Side-chain edits in a minibinder against an alphaproteobacterial globin

The target was a globin from Alphaproteobacteria, possibly a single domain of the protein.

Target sequence: MDLGAKKALLDVILQRAADQLGDLTPHVMDAFYRRFPDAKLRFADLANGERLKLEQQMVEQALYCLMVWLDGRPQIEIIFHTTIPHHAQTLSVRPELFSELIAAVHATIAATIPAQETEETAVWNELHAGMKALIADIVAQNGLVAA

Starting binder sequence: MTREEFIEKLKKESLKAKTEEEAKKWYDEAKKAVEKFAKENGLTYVETMALSFGVTMIEAPVLAEINQ

The two are predicted to dock like this:
Amino acid sequence: MDLGAKKALLDVILQRAADQLGDLTPHVMDAFYRRFPDAKLRFADLANGERLKLEQQMVEQALYCLMVWLDGRPQIEIIFHTTIPHHAQTLSVRPELFSELIAAVHATIAATIPAQETEETAVWNELHAGMKALIADIVAQNGLVAA
Amino acid sequence: MTREEFIEKLKKESLKAKTEEEAKKWYDEAKKAVEKFAKENGLTYVETMALSFGVTMIEAPVLAEINQ
């Protein structure tokens, strides 16, 4: 499947998820907090009363990175190499939470893909796998640097 | 107005924010403006999210400068 076809499927995937779920942020965060219930209280503390804004920004960033992965990977690498260490050191956001948030975004949207749309599922899984691998590489490199 | 002109206008307005309270007010108004612009121009979800993330990216350096 060529790049143009994958991008067209991604547009369909995301538009359908938004049409079905509306604002994706609460759905993603509900899935995330079911796996990491302690994070809800911690994010409330970190956000100083603006937990919903923090949640929206985290989900926005995750979605944007997934949206541009197919033809913007070098830009994402630059962003992650600068922001992941900063978030860990300044905002107390562990790098593992980046990959777990991506997984929550993936699972939430994957659930809206019809079972017969196997090419959509394949593209969506490709994006998740690629992003997960990149985050793992950056965590390994910057974990040594941040220590 | 194009999406690029819209986001550039929001960025120029952000330069007036000198305190955390002003930056917070700018952010809330910018997010509402994105929603309004998206509805008026029939933007897709992907297009709307790109603008919304653009607002977040404008806010980050504004807050950093205020808090230095």

All structures and binding effects described here were predicted from computer-generated interfaces, and none was measured.

Round 1. The starting binder, the first working design, received Lys31Ala and Ala50Gly. Lys31, in its second helix, had formed a salt bridge with target Glu60, while Ala50, in its third, had grazed target Met67. Predicted binding was far weaker than that of the working design, and the edits were dropped. No reliable bound arrangement emerged. Alanine cannot form a salt bridge and glycine tends to loosen helices, so either edit could have been responsible.

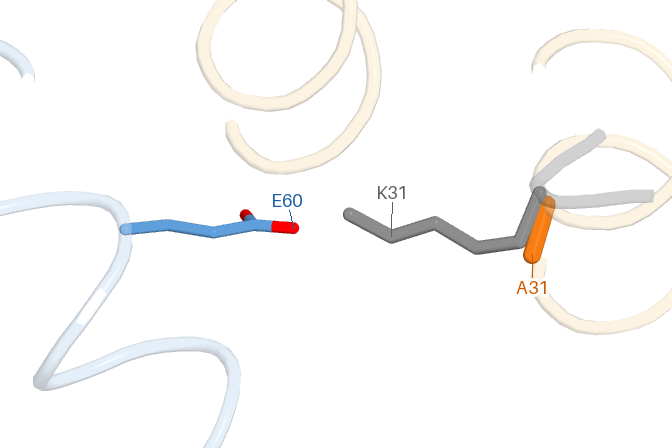
Lys31Ala is overlaid on the earlier pose near target Glu60, with the old side chain gray, the new one orange and target residues blue. Throughout, dashed lines are the polar contacts of just the one model drawn; the description keeps to bonds found in a majority of the models.

Round 2. The edits were Tyr27His, Lys31Tyr and Glu59Tyr. Tyr27, in the second helix, had rested against target Lys53, and Glu59, in the third, had formed a salt bridge with it. Both had hydrogen-bonded to target Gln57, while Lys31 had paired with target Glu60. Once the edits were made, the modelled interaction was severely undermined, and they were discarded. The binder's position was uncertain, plausibly because neutral tyrosines had replaced charged partners.

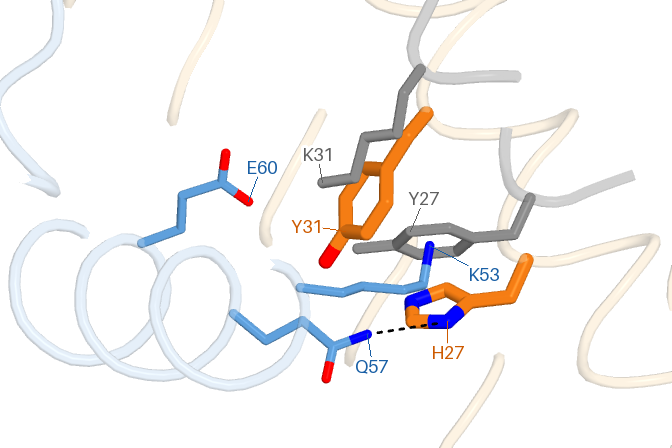
Tyr27His and Lys31Tyr are shown with target Lys53, Gln57 and Glu60.

Round 3. Lys24Gln and Glu59Asp altered the binder's salt bridges to target Glu50, a loop residue, and target Lys53, respectively. The pair was predicted to be highly unfavorable for binding and was not kept. New contacts could not be assigned. Glutamine lacks lysine's charge, while aspartate keeps glutamate's charge but may have been too short.

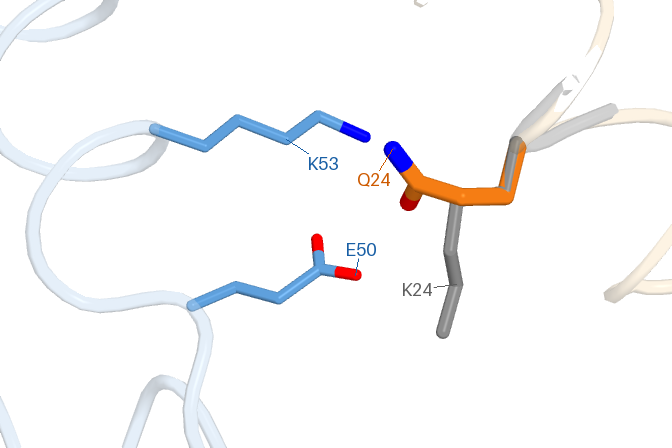
Lys24Gln is overlaid on the earlier pose near target Glu50 and Lys53.

Round 4. Tyr27Asn and Phe53Tyr changed two aromatic residues. Tyr27 had contacted target Lys53 and Gln57, and the binder's Phe53 had lain against target Glu60, Gln61 and Tyr64. The variant was expected to bind much less avidly than the working design, which stayed in place. No trustworthy complex was obtained. Asparagine offers far less surface than tyrosine, and the hydroxyl added at position 53 may have been hard to accommodate.

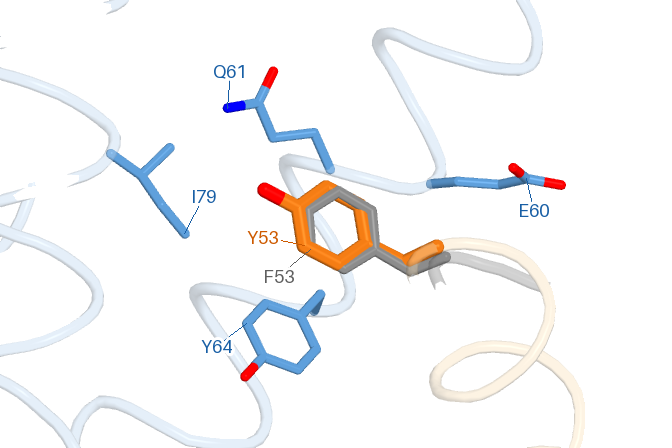
Phe53Tyr is shown with target Glu60, Gln61 and Tyr64.

Round 5. Lys31Asn was combined with Thr44Leu. Lys31 had paired with target Glu60, and Thr44, in the loop before the third helix, had only brushed target Gln15. The model indicated greatly impaired binding, so neither edit was retained. The binder could not be placed reliably. Short, neutral asparagine was probably a poor substitute for lysine, although the loop edit may also have mattered.

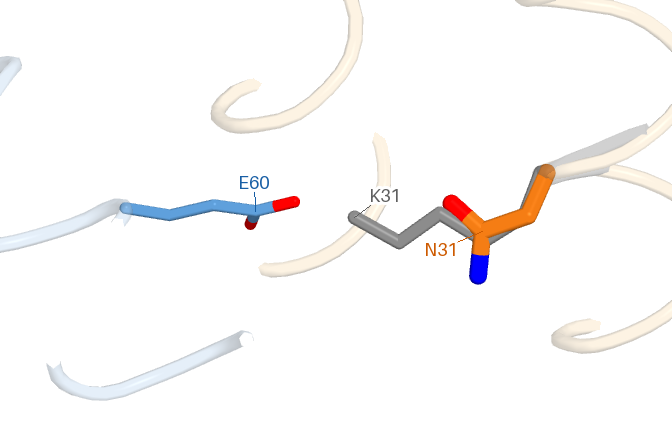
Lys31Asn is overlaid on the earlier pose near target Glu60.

Round 6. Lys24Val replaced the partner of target Glu50, and Phe53Leu replaced the ring lying against target Glu60, Gln61 and Tyr64. Computed binding was far weaker than that of the working design, and the variant was set aside. Its placement was unresolved. Valine cannot pair with a carboxylate and leucine lacks a flat aromatic face, so both were plausible causes.

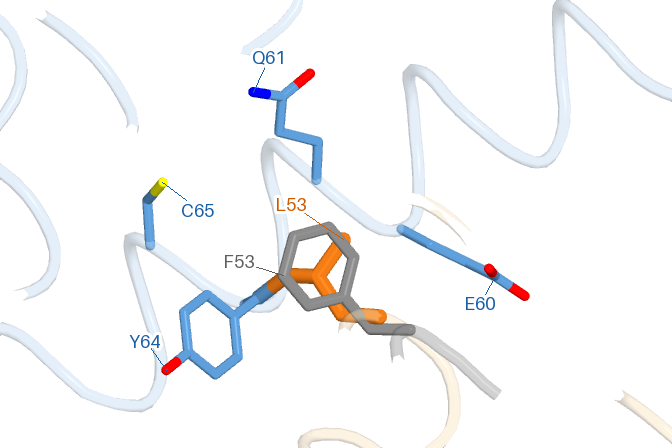
Phe53Leu is shown with target Glu60, Gln61 and Tyr64.

Round 7. Tyr45Leu, Ala50Val and Thr56Asn all fell in the third helix. Tyr45 had covered target Leu14, Gln15, Ala18 and Leu24, with a backbone hydrogen bond to Gln15. Ala50 had grazed target Met67, and Thr56 had touched target Gln57 and hydrogen-bonded to target Glu60. With these edits, the predicted interaction was badly undermined, and none was kept. No dependable contacts emerged. Leucine may have underfilled the tyrosine's site, and valine and asparagine are both mediocre helix formers.

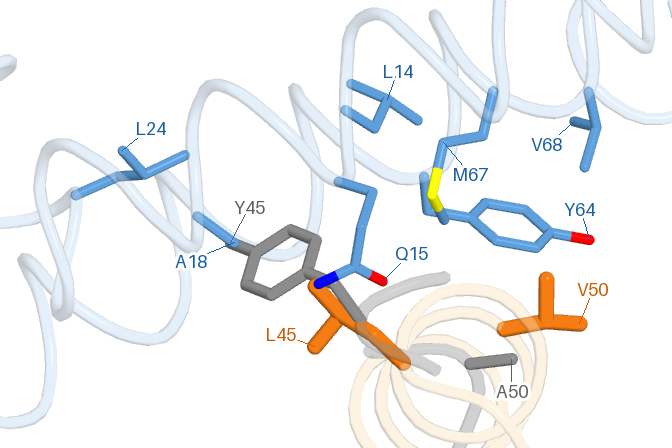
Tyr45Leu and Ala50Val are shown with target Leu14, Gln15, Ala18, Leu24 and Met67.

Round 8. Tyr45Trp, Ala50Met and Phe53Trp enlarged side chains that had faced the target's Leu14 patch, Met67 and Tyr64, respectively. The combination was computed to be strongly unfavorable for binding and was abandoned. The model settled on no convincing arrangement. So much added bulk along one helix may have prevented a close approach.

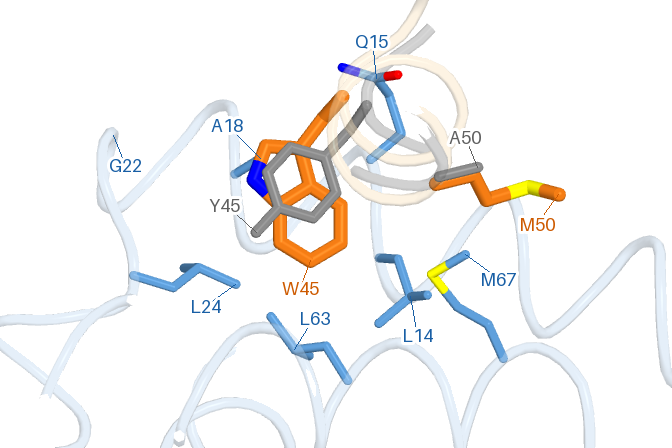
Tyr45Trp and Ala50Met are overlaid on the earlier pose near target Leu14, Ala18, Leu24 and Met67.

Round 9. The edits were Tyr27Asp and Ser52Gln. Tyr27 had contacted target Lys53 and Gln57, and Ser52, in the third helix, had hydrogen-bonded to target Glu60. This binder was expected to bind far less avidly than the working design and was dropped. Its position remained uncertain. Aspartate gave up the ring's broad surface, and glutamine may have been too long for the serine's place.

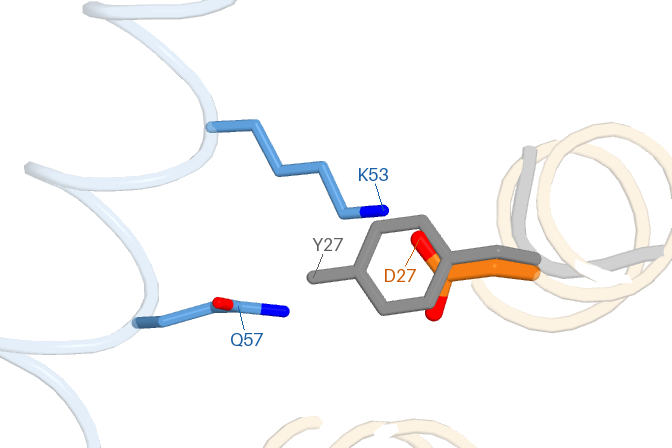
Tyr27Asp is overlaid on the earlier pose near target Lys53 and Gln57.

Round 10. Tyr45Lys replaced the ring over target Leu14, Ala18 and Leu24, and Glu59Lys replaced the partner of target Lys53 and Gln57. The prediction was sharply impaired binding, leaving the working design unchanged. No credible complex resulted. One lysine would probably have faced a largely nonpolar patch, and the other a like charge.

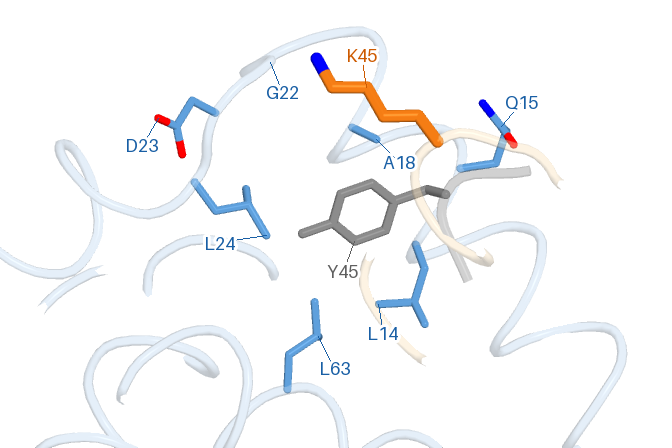
Tyr45Lys is shown with target Leu14, Gln15, Ala18 and Leu24.

Round 11. Lys31Arg and Glu59Ala changed the residues that had formed salt bridges with target Glu60 and Lys53, respectively. Predicted binding fell far below that of the working design, and both edits were discarded. Contacts could not be established. Since arginine preserves the positive charge, losing Glu59 was the simpler explanation, though arginine's different shape could also have contributed.

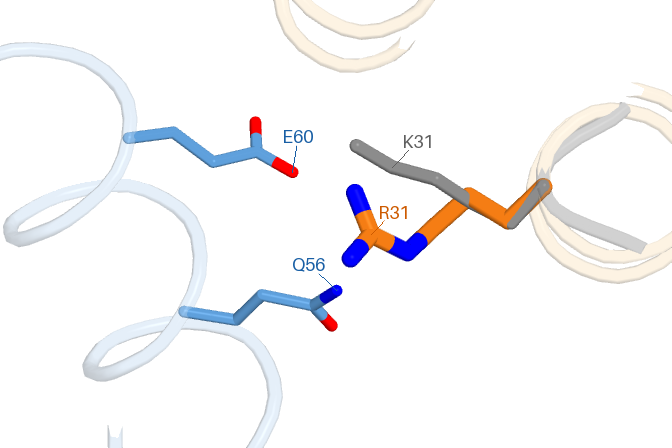
Lys31Arg is overlaid on the earlier pose near target Gln56 and Glu60.

Round 12. The edits were Lys31Leu, Tyr45Asp and Val46Gln. Lys31 had paired with target Glu60, Tyr45 had covered the target's Leu14 patch, and neighboring Val46 had touched target Asp11, Leu14 and Met67. Once they were made, the computed interaction was greatly undermined, and they were not retained. The binder had no well-defined placement. Removing a salt bridge while putting a carboxylate against nonpolar surface was probably costly.

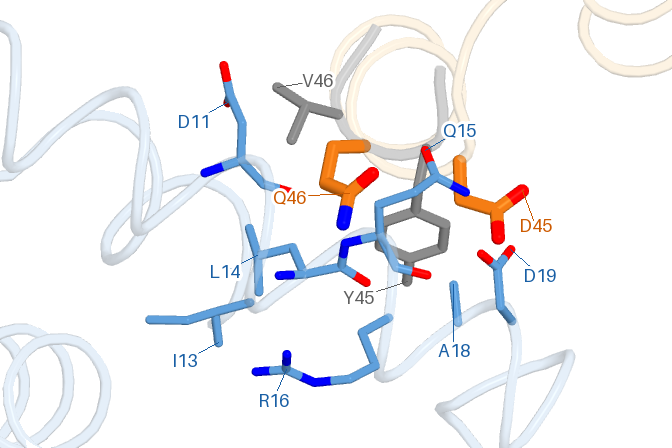
Val46Gln and Tyr45Asp are overlaid on the earlier pose near target Asp11, Leu14, Gln15 and Ala18.

Round 13. Ala38Ser accompanied Tyr45Phe. Ala38, in the second helix, had made no persistent target contact, while Tyr45 had covered target Leu14, Gln15, Ala18 and Leu24. The pair was predicted to be favorable for binding, and the variant became the working design. Phe45 kept the backbone hydrogen bond and the same neighbors except Leu24, while Ser38 stayed off the interface. A ring without a hydroxyl may have suited this mostly nonpolar patch, although an indirect effect of the serine could not be excluded.

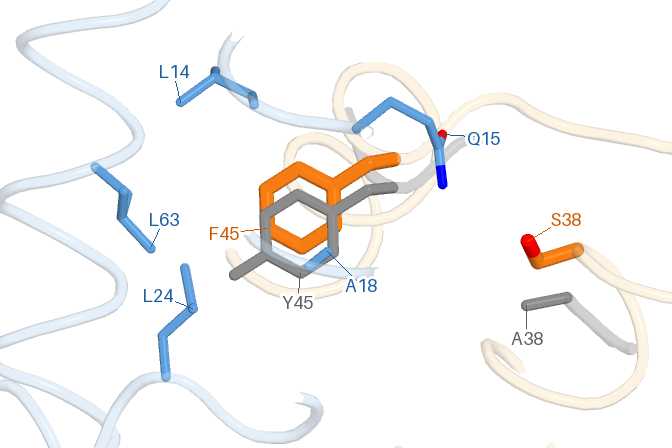
Tyr45Phe and Ala38Ser are shown with target Leu14, Gln15, Ala18 and Leu24.

Round 14. The edits were Val46Arg and Phe53His. Val46 had touched target Asp11, Leu14 and Met67, and Phe53 had rested on target Glu60, Gln61 and Tyr64. The variant was expected to bind more avidly than the working design, and replaced it. Arg46 lost Leu14 but kept Met67 and formed a salt bridge with Asp11, despite approaching the like charge of target Lys7. His53 kept the old ring's contacts and added a hydrogen bond to Gln61, while the binder's Phe45 regained target Leu24. Either new polar interaction could have helped.

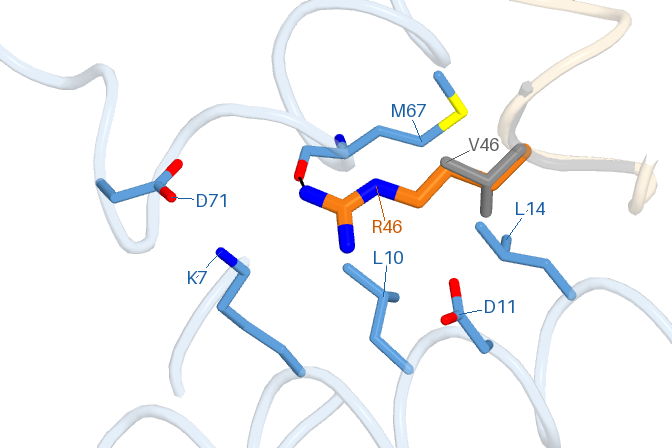
Val46Arg is shown with target Lys7, Asp11, Leu14 and Met67.

Round 15. Phe45Trp was paired with Met49Ile. Phe45 had covered target Leu14, Gln15, Ala18 and Leu24, and Met49, one turn along the helix, had touched target Glu60 and Met67. The model indicated impaired binding, so the edits were dropped. Both new side chains reached target Leu63, but Trp45 lost Gln15, including the backbone hydrogen bond, and Ile49 lost Glu60. The larger ring or the branched isoleucine may have disturbed the helix's fit.

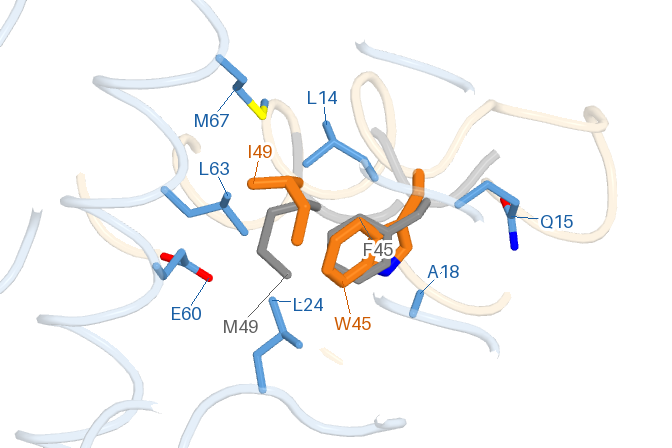
Phe45Trp and Met49Ile are shown with target Leu14, Gln15, Glu60, Leu63 and Met67.

Round 16. The edits were Ser52Arg and His53Arg. Ser52 had hydrogen-bonded to target Glu60, and His53 had contacted target Glu60, Gln61 and Tyr64. Modelled binding was much weaker than that of the working design, which was retained. Arg52 touched Glu60 without a hydrogen bond or salt bridge, and Arg53 kept only Tyr64. The binder's Thr56 also lost its hold on target Gln57 and Glu60. The long arginines apparently disrupted a close-fitting polar network, despite the opposite charge nearby.

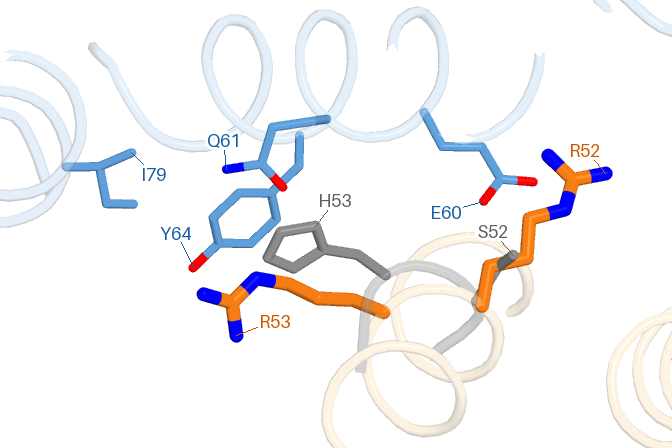
His53Arg and Ser52Arg are shown with target Glu60, Gln61 and Tyr64.

Round 17. Met57His was combined with Glu59Asp. The binder's Met57 had brushed target Gln61, and Glu59 had bonded to target Lys53 and Gln57. With both edits, the predicted interaction was severely undermined, and neither was kept. No reliable arrangement was found. As in round 3, aspartate may have lacked the necessary reach, but again it was not tested alone.

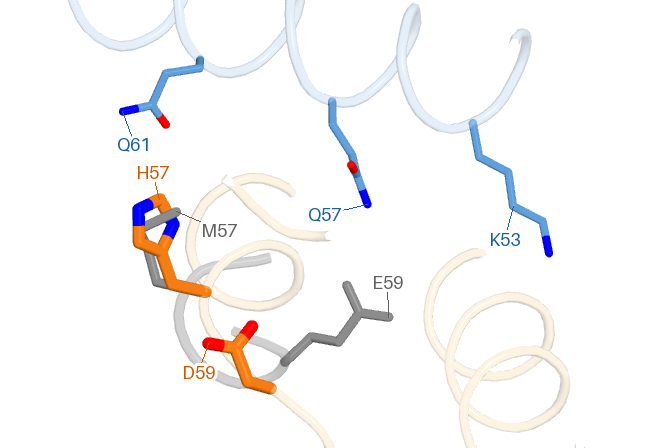
Glu59Asp and Met57His are shown with target Lys53, Gln57 and Gln61.

Round 18. Ala50Met enlarged a residue that had grazed target Met67, and Glu59Lys reversed the charge facing target Lys53 and Gln57. The pair was computed to be highly unfavorable for binding and was discarded. Met50 reached target Tyr64, Met67 and Val68, but Lys59 only skimmed Gln57. The binder's Asp28 took over pairing with target Lys53, while its His53 slipped off target Glu60 and its Thr56 off target Gln57. The added nonpolar contact apparently could not offset these losses, and may itself have shifted the helix.

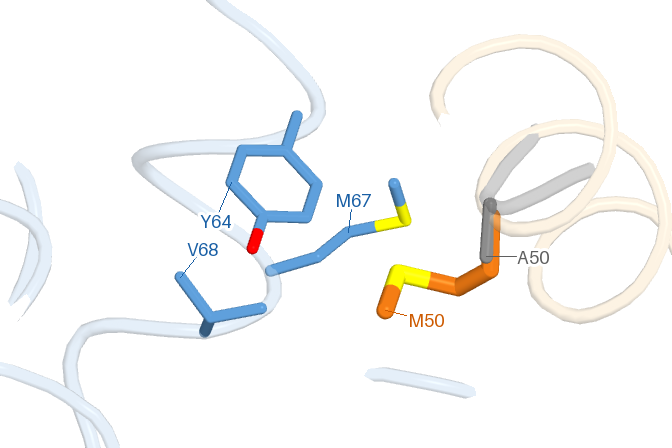
Ala50Met is shown with target Tyr64, Met67 and Val68.

Round 19. The edits were Lys32Ala, Arg46Tyr and Glu47Gln. Lys32 and Glu47 had made no lasting target contacts, while Arg46 had touched target Met67 and paired with target Asp11, close to target Lys7. The variant was expected to bind more avidly than the working design, and took its place. Tyr46 gave up the salt bridge and lay against target Leu10, Leu14 and Met67, while Ala32 and Gln47 stayed off the interface. Nonpolar burial and relief from Lys7 repulsion were plausible reasons, though the accompanying edits also changed the binder's charges.

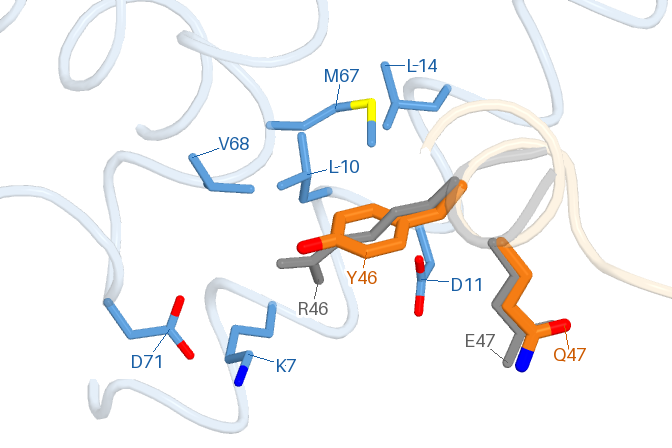
Arg46Tyr and Glu47Gln are shown with target Lys7, Leu10, Asp11, Leu14 and Met67.

The round 19 design was the best overall, with a confidently modelled interface and predicted binding far stronger than at the start. It carried Lys32Ala, Ala38Ser, Tyr45Phe, Val46Tyr, Glu47Gln and Phe53His.

Final binder sequence: MTREEFIEKLKKESLKAKTEEEAKKWYDEAKAAVEKFSKENGLTFYQTMALSHGVTMIEAPVLAEINQ

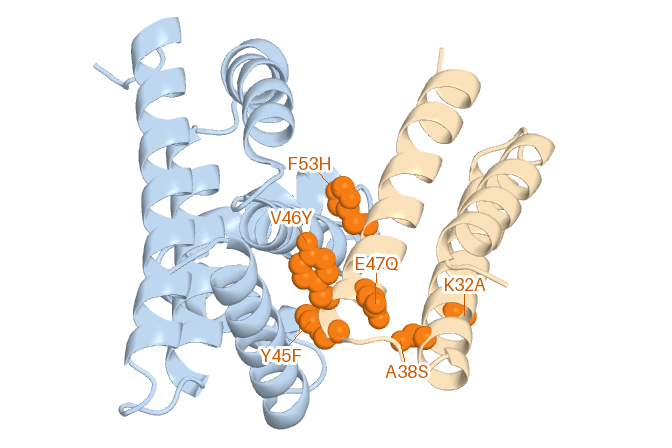
The final complex is shown with the target pale blue, the binder pale orange and side chains that differ from the start as orange spheres.

Since every edit came with others, individual preferences remained inferences. On the target's nonpolar surface, the predictions favored binder Phe45 against Leu14, Ala18, Leu24 and Leu63, with its backbone bonded to Gln15. They also favored binder Tyr46 against target Leu10, Leu14 and Met67, and flexible Met49 against target Glu60, Leu63 and Met67.

On the polar surface, they favored a compact, hydrogen-bonding ring, binder His53, beside target Gln61 and Tyr64, with small hydroxyl-bearing Ser52 and Thr56 bonded to target Glu60. Binder Lys24 and Lys31 complemented target Glu50 and Glu60, while binder Tyr27 and Glu59 held target Lys53 and Gln57. Every variant altering one of those four binder residues fared far worse in prediction. The predictions argued against removing, shortening or reversing these charges, placing a charge or tryptophan at binder position 45, or crowding positions 52 and 53 with long side chains.